# A nanobody against a MADF domain-containing protein

Our target is a MADF domain-containing protein from the coral Acropora cervicornis. The site spans several helices and neighbouring loops, mixing charged and hydrophobic side chains.

Here is the target: MNWTEDKDILLLKEMGGQGIFHYKAGSRERGAIWQVIASNLTCHKDLFEVTARGVRDRFMLLSRRYKLKTSRELKGSGTGGEELTEYEILIEDMIVLSEESDKKAE

And our starting nanobody: EVQLQASGGGLVQPGGSLRLSCAASGINFYYSDMSWYRQAPGKQREVVATIYLSGRTKYQDSVEGRFTISRDMAKNTVYLQMNSLKPEDTAVYFCNAEVYGVGKKNYWGQGTQVTVSS

The predicted pose of the binder on its target:
């Protein structure tokens, strides 16, 4: 199974639409929402079969990659004001929501 | 049925302030990015400010530091506080909702006129 940027965008949009981070980390409610996300993506017309664990793990990977990329860019360039792509807007938004939700659960 | 109702426009002198409101129904702000756009006569509609799903904000360079977008989740209303208004801010202001999920959905309110003049 190959993830692409288009599939990553669909994942992030579905996460936003389901409000996944409205529920605390490790909760039964969040686990159920991961299953809904996986089901909706599996049924999407650009179809690829995914599981609840698969979509959760993909988000974790995308999150780590993006944080590492932005940390290096800040240290190396100090660039500000660059136009964000659709993917970058979505992943930043989901990272912020995830971190705020996880802090409240602690 | 989604409805966005923008209000709060008017005539104001340069340096003055206005607060725009956009009351939403049929959508939930937990699942939407909200934006203010403006369109001056003879010009293309342009984004002024966005408040993202997470609450992060972004502003057009020409208004940053003067305008503030905010939202009230309980009232399902988004606001644009406009300070230090200039004649070049004169435009019809529109609110926009982009609802998250598989498939893109955009909704537009009717505009509210802002006129900055002596």
């Amino acid at each position: 199974m190959n993830w692409t940027e288009d599939k990553d965008i669909l994942l992030l949009k579905e996460m936003g639409g389901q409000g996944i981070f409205h529920y605390k980390a490790g909760s039964r409610e969040r686990g159920a929402i991961w299953q809904v996300i996986a089901s909706n993506l599996t049924c999407h017309k650009d179809l690829f079969e995914v599981t609840a664990r698969g979509v959760r793990d993909r988000f974790m990977l995308l999150s780590r990659r993006y944080k590492l990329k932005t940390s290096r860019e800040l240290k190396g360039s100090g660039t500000g004001g660059e136009e964000l792509t659709e993917y970058e807007i979505l992943i930043e938004d989901m990272i912020v929501l995830s971190e705020e939700s996880d802090k409240k659960a602690e | 049925e989604v409805q966005l109702q923008a209000s709060g426009g008017g005539l104001v002198q340069p340096g003055g302030s206005l607060r725009l409101s956009c009351a939403a129904s049929g959508i939930n702000f937990y699942y939407s990015d909200m934006s203010w756009y403006r369109q001056a006569p003879g010009k293309q509609r342009e984004v002024v400010a966005t408040i993202y799903l997470s609450g992060r904000t972004k502003y057009q360079d020409s208004v940053e530091g003067r305008f503030t977008i905010s939202r009230d989740m309980a009232k399902n209303t988004v606001y644009l506080q406009m300070n230090s208004l200039k004649p070049e801010d004169t435009a019809v202001y529109f609110c926009n909702a982009e609802v998250y999920g598989v498939g893109k959905k955009n909704y537009w309110g009717q505009g509210t006129q802002v006129t900055v003049s002596s």

Every structure and binding effect I describe is a model's prediction, not an experimental finding. Numbering runs sequentially along each chain, without an antibody scheme. Substitutions are always in the binder, and each mutant is compared with the best design so far, the reference.

## CDR2 and CDR3 along the helices

Y52I likely makes the binder far looser than the reference. Tyr52 rests against target Ile89, whereas the mutant cannot be placed reliably. Perhaps isoleucine, branched close to the backbone, fits poorly here. We keep tyrosine.

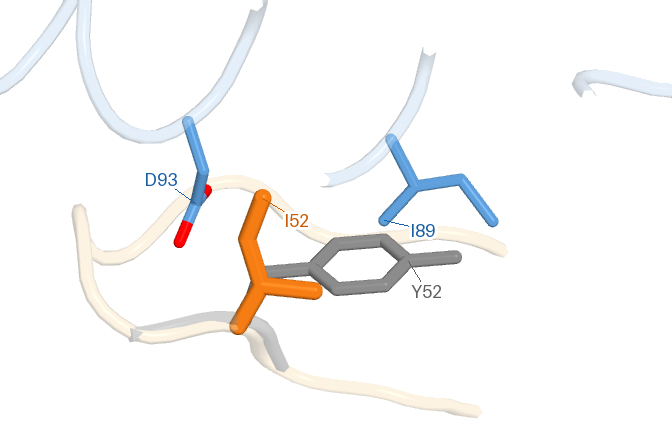
Y52I, overlaid on the reference pose, with the old side chain gray, the new one orange, and target Ile89 and Asp93 blue. Throughout, dashed lines are the polar contacts of just the one model drawn; some don't hold up in repeat predictions, and the text doesn't count them.

The Y100R form is predicted to grip the target far more tightly. Arg100 keeps tyrosine's contacts with target Gly16 and Leu90, reaches Lys13, and forms a salt bridge with Asp93. Arginine seems well suited, with a stem for packing and a positive tip for the acid. This becomes our reference.

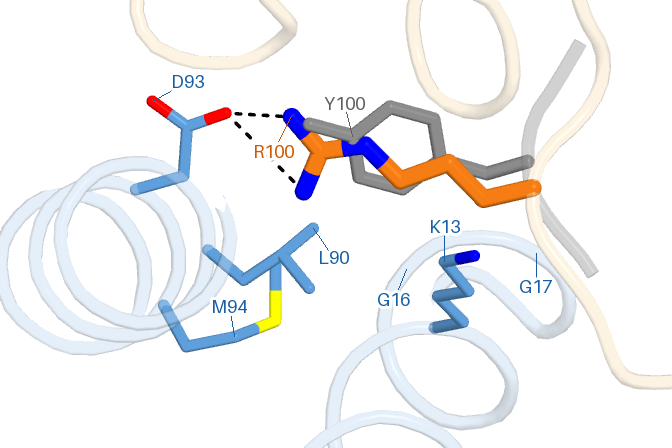
Y100R among target Lys13, Gly16, Leu90 and Asp93.

The way I see the prediction, R100H/V102N is a large loss for binding. No dependable pose emerges. Histidine is shorter than arginine and mostly neutral, so it probably forfeits the salt bridge, while asparagine puts a polar group where valine meets target Glu14 and His44. Either could hurt, and we keep neither.

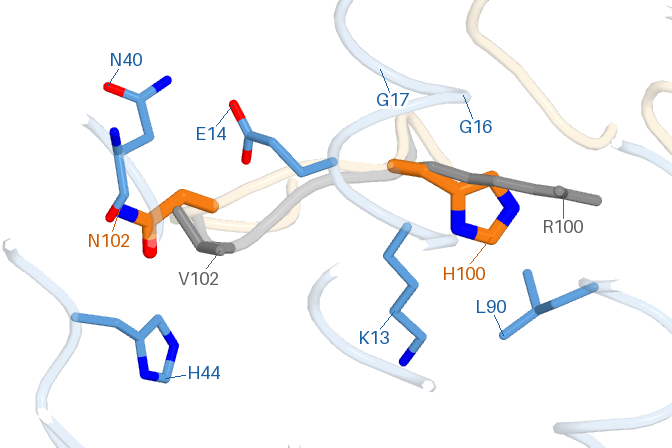
R100H/V102N with target Lys13, Glu14, His44 and Leu90.

Here's my read on L53I/S54A/R100I: probably a loss in computed affinity. Ile100 still touches target Gly16 and Leu90, but target Asp93 loses its salt bridge and its hydrogen bonds to the binder's Ser54 hydroxyl and residue 53 backbone. I infer that greasy contacts cannot replace this polar network. The reference stays.

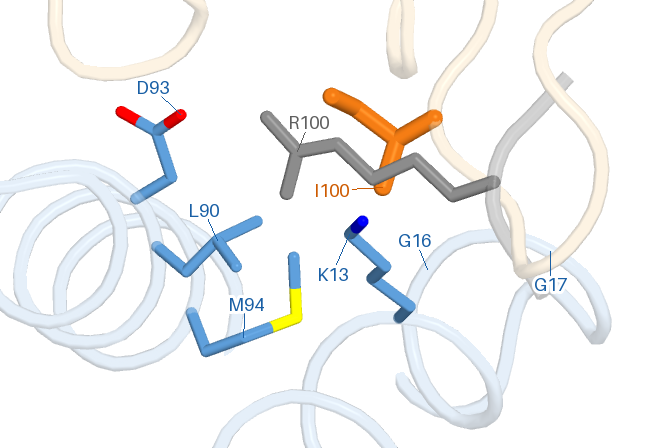
R100I with target Gly16, Leu90 and Asp93.

Predicted binding by R56K/V102S/K104N resembles that of the reference. Lys56 stays against target Leu84 but lacks arginine's bridge to Glu92. Ser102 gives up target His44 and adds a hydrogen bond to Glu14, while Asn104 removes a positive charge near target Lys13. Gains and losses may cancel, and nothing carries forward.

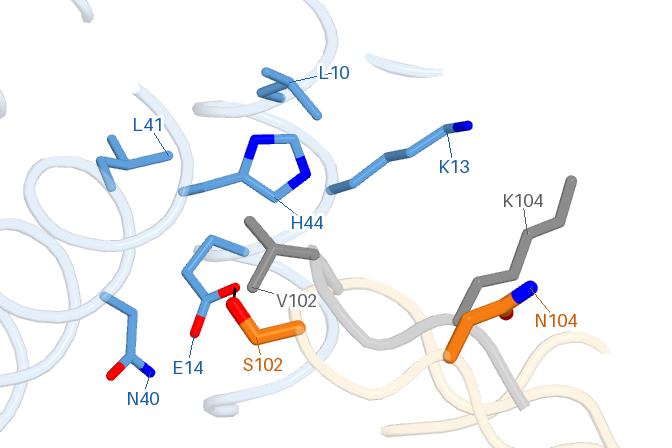
V102S/K104N near target Lys13, Glu14 and His44.

## CDR1 and the tip of CDR3

Y31N/V102I is expected to make a tighter binder. Asn31 trades tyrosine's contacts with target Gln18 and Gly19 for a hydrogen bond to the Gly17 backbone. Ile102 keeps valine's target neighbours, Glu14 and His44, and adds Asn40 and Leu41, plausibly filling spare room. I cannot separate the two effects, and both substitutions enter the reference.

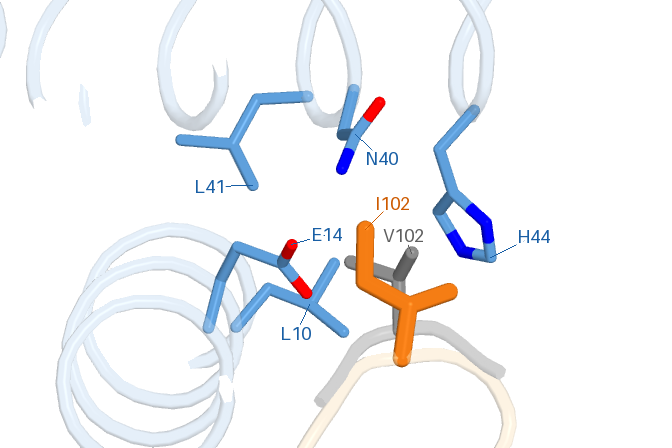
V102I among target Glu14, Asn40, Leu41 and His44.

The N31K/G101D form grips less tightly in the model. Lys31 loses the hydrogen bond to target Gly17, and Asp101 only grazes the surface, without glycine's backbone bond to target Lys13. A new backbone bond from binder Arg100 to target Gly17 apparently does not compensate, so we leave this pair behind.

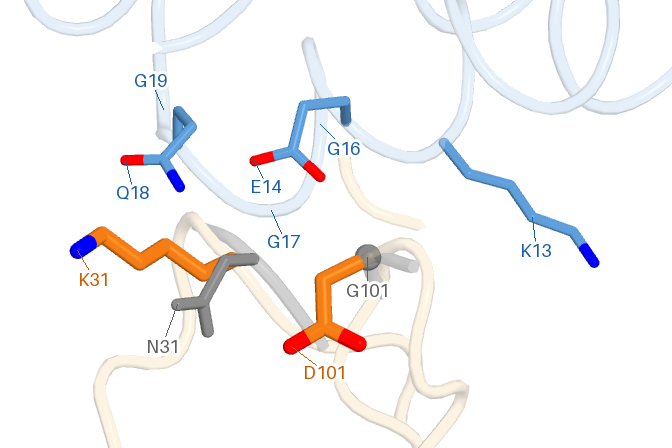
N31K/G101D beside target Lys13, Glu14, Gly17 and Gly19.

As I see it, Y30R/N31Y/S32L is a non-event for predicted binding. Position 30 leaves target His22 for Leu97 and a salt bridge with Glu100. Tyr31 hydrogen-bonds to target His22 in place of asparagine's bond to Gly17, and position 32 makes no lasting contact either way. It looks like an even trade, and the reference stands.

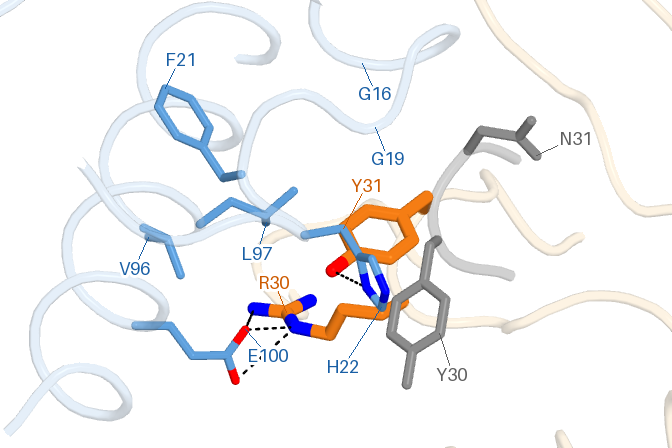
Y30R/N31Y with target His22, Leu97 and Glu100.

## The acidic helix and the glycine-rich stretch

My read on D33N/Y52I/R56W/G101D: probably a large drop in modelled affinity. In the reference, binder Asp33 sits near target Asp93, Tyr52 touches Ile89, Arg56 pairs with Glu92, and Gly101 bonds to Lys13. The mutant has no trustworthy pose, so contacts cannot assign the blame. We discard it.

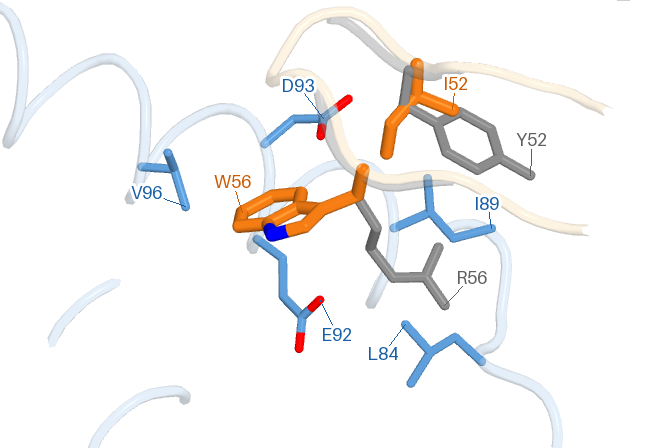
Y52I/R56W, overlaid on the reference pose, with target Leu84, Ile89 and Glu92.

Computed binding by N31R/G101D trails that of the reference. Arg31 preserves the hydrogen bond to target Gly17, yet Asp101 again loses the backbone bond to target Lys13. Suspicion falls on aspartate, which is less flexible than glycine and brings an acid near target Glu14, though we have not seen it alone. The reference holds.

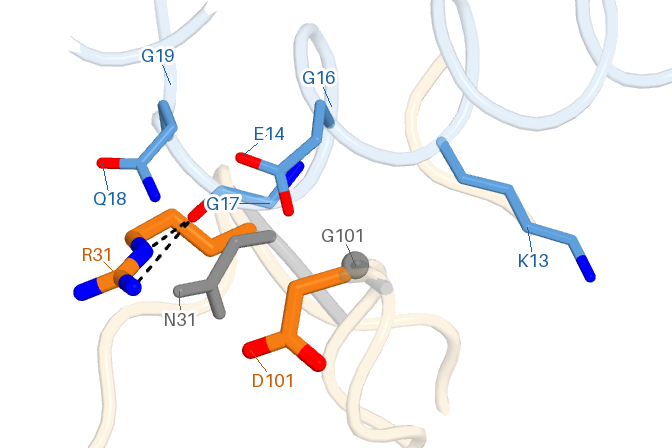
N31R/G101D beside target Lys13, Glu14 and Gly17.

## CDR2 and its flanks

Y30R/Y52L/K58Y likely tightens binding, by prediction. Arg30 adds a hydrogen bond to target His22, which tyrosine simply touches. Leu52 keeps target Ile89 and reaches Asp93, so an aromatic ring seems optional there. Tyr58 exchanges lysine's salt bridge with target Glu83 for contact with Leu84. All three join the reference, with the credit undivided.

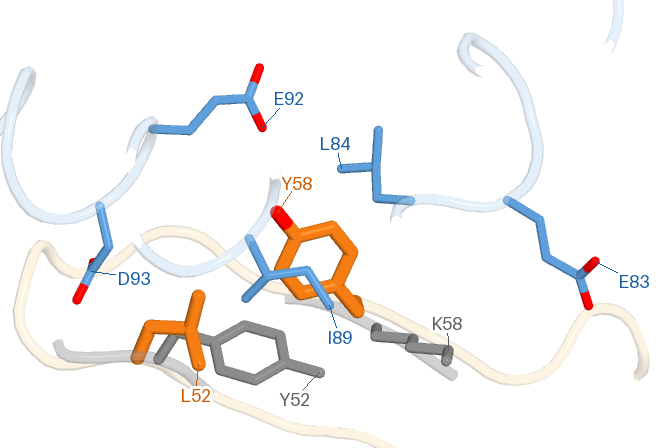
Y52L/K58Y with target Glu83, Leu84, Ile89 and Asp93.

The L53V/S54T/Y58H form is predicted to hold on far less tightly. Val53 and Thr54 still touch target Asp93, but the hydrogen bonds from both positions vanish, and His58 lets go of target Leu84. Valine and threonine both branch near the backbone, which may distort this turn. We keep none of them.

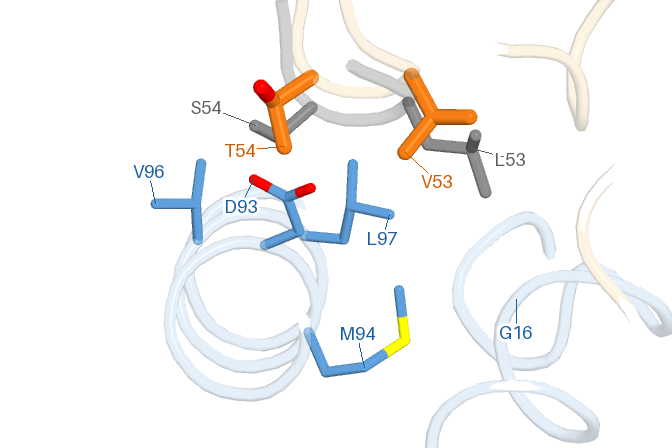
L53V/S54T against target Asp93, Val96 and Leu97.

To my eye, S54V/R56W/G101E is a heavy loss for modelled binding. It removes the hydroxyl that bonds to target Asp93, the charge that pairs with Glu92, and the glycine that lies against Lys13. Without a reliable pose, those remain suspects only. The reference is unchanged.

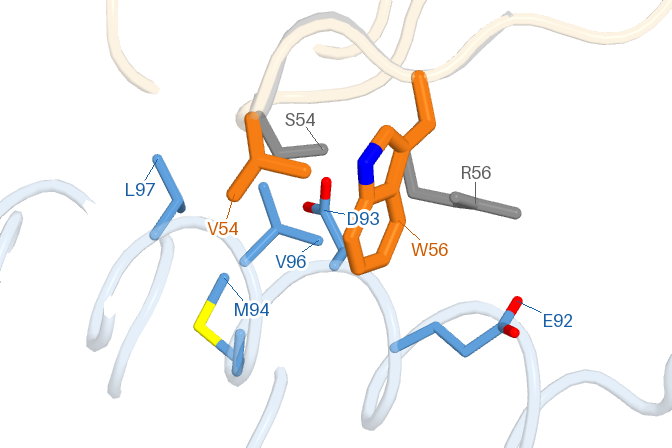
S54V/R56W, overlaid on the reference pose, with target Glu92, Asp93 and Val96.

## Across the binding face

Here's my read on R56Y/Y58W/R100Q/I102V: probably a steep fall in predicted affinity. Both arginine salt bridges, to target Glu92 and Asp93, disappear, and the binder sits differently. Tyr56 now meets target Leu97, Trp58 meets Glu100, Gln100 meets Glu92, and Val102 moves to Glu73 and Glu82. The arginines may help set the orientation, and we retain the reference.

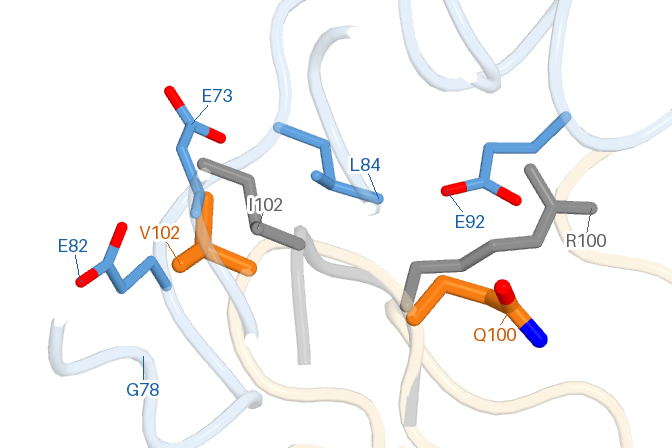
R100Q/I102V, with the reference binder overlaid on the new pose, near target Glu73, Glu82 and Glu92.

Predicted binding by N31Y/D33V/L52Y/Y58K surpasses that of the reference. The pose shifts: Tyr31 leaves target Gly17, touches Leu97 and hydrogen-bonds to the backbone of Phe21 and His22, while binder Arg30 moves to pair with target Glu100. Tyr52 keeps target Ile89, and Lys58 leaves Leu84 and merely brushes Glu83. Val33 makes no steady contact but removes a negative charge near target Asp93. That relief may matter, though no mutant isolates it. This is our new reference.

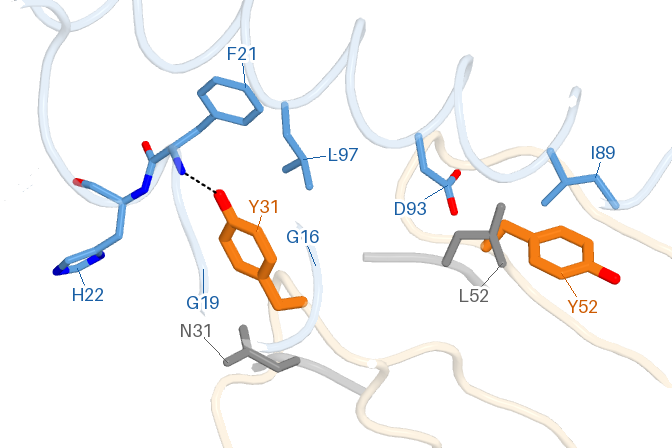
N31Y/L52Y with target Phe21, His22, Ile89 and Leu97.

R30P/L53F/R56P/R100S is expected to make a looser binder. The salt bridges to target Glu100, Glu92 and Asp93 all go, and the pose changes. Phe53 settles against target Leu90 and Met94, Pro56 meets Ile89, Ser100 bonds to Gly17 and Gln18, and Pro30 scarcely reaches Gly16. These contacts apparently cannot make up for the arginines, so the reference stays.

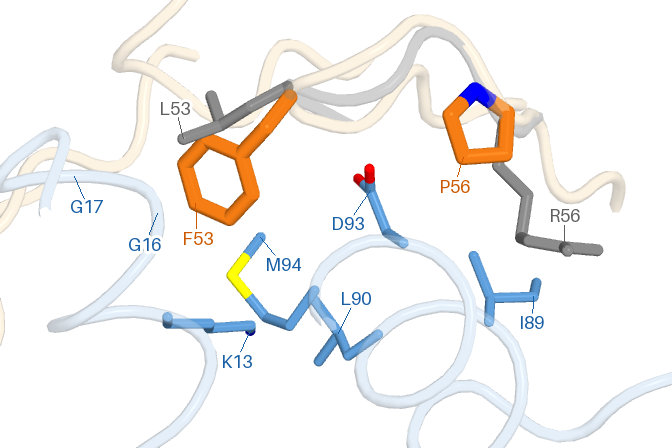
L53F/R56P, with the reference binder overlaid on the new pose, near target Ile89, Leu90, Asp93 and Met94.

## The whole interface

The best design carries Y30R/D33V/Y100R/V102I relative to the start. It is predicted to bind far better, with a confidently modelled interface.

Here is its sequence: EVQLQASGGGLVQPGGSLRLSCAASGINFRYSVMSWYRQAPGKQREVVATIYLSGRTKYQDSVEGRFTISRDMAKNTVYLQMNSLKPEDTAVYFCNAEVRGIGKKNYWGQGTQVTVSS

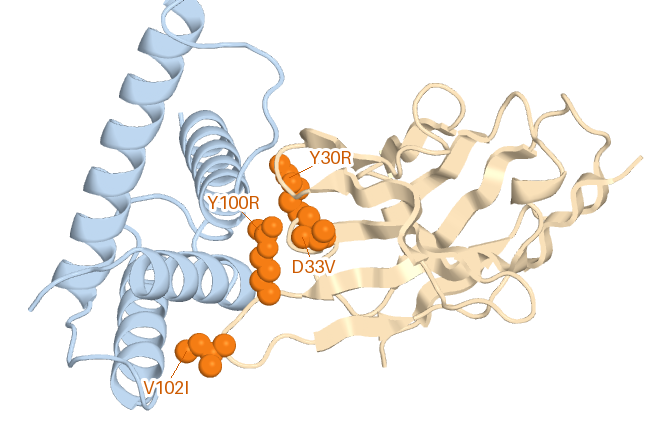
The final complex, target pale blue and binder pale orange, with side chains that differ from the start as orange spheres.

So what does this target want? The predictions favor positive and hydrogen-bonding partners along its acidic helix. The clearest case is binder Arg100, lying against target Leu90 and pairing with Asp93. The binder's Leu53 backbone and Ser54 hydroxyl engage that same acid, while Arg56 and Arg30 pair with target Glu92 and Glu100, although the evidence for those two bridges is weaker.

Around that core, the predictions favor a binder with tyrosine or leucine at 52, a hydrogen-bonding tyrosine or asparagine at 31, glycine at 101, hydrophobic isoleucine at 102, and possibly a neutral residue at 33. They argue against isoleucine at 52 and, judging from combined substitutions, against branching near the backbone at 53 and 54, an acid at 101, or giving up Arg100.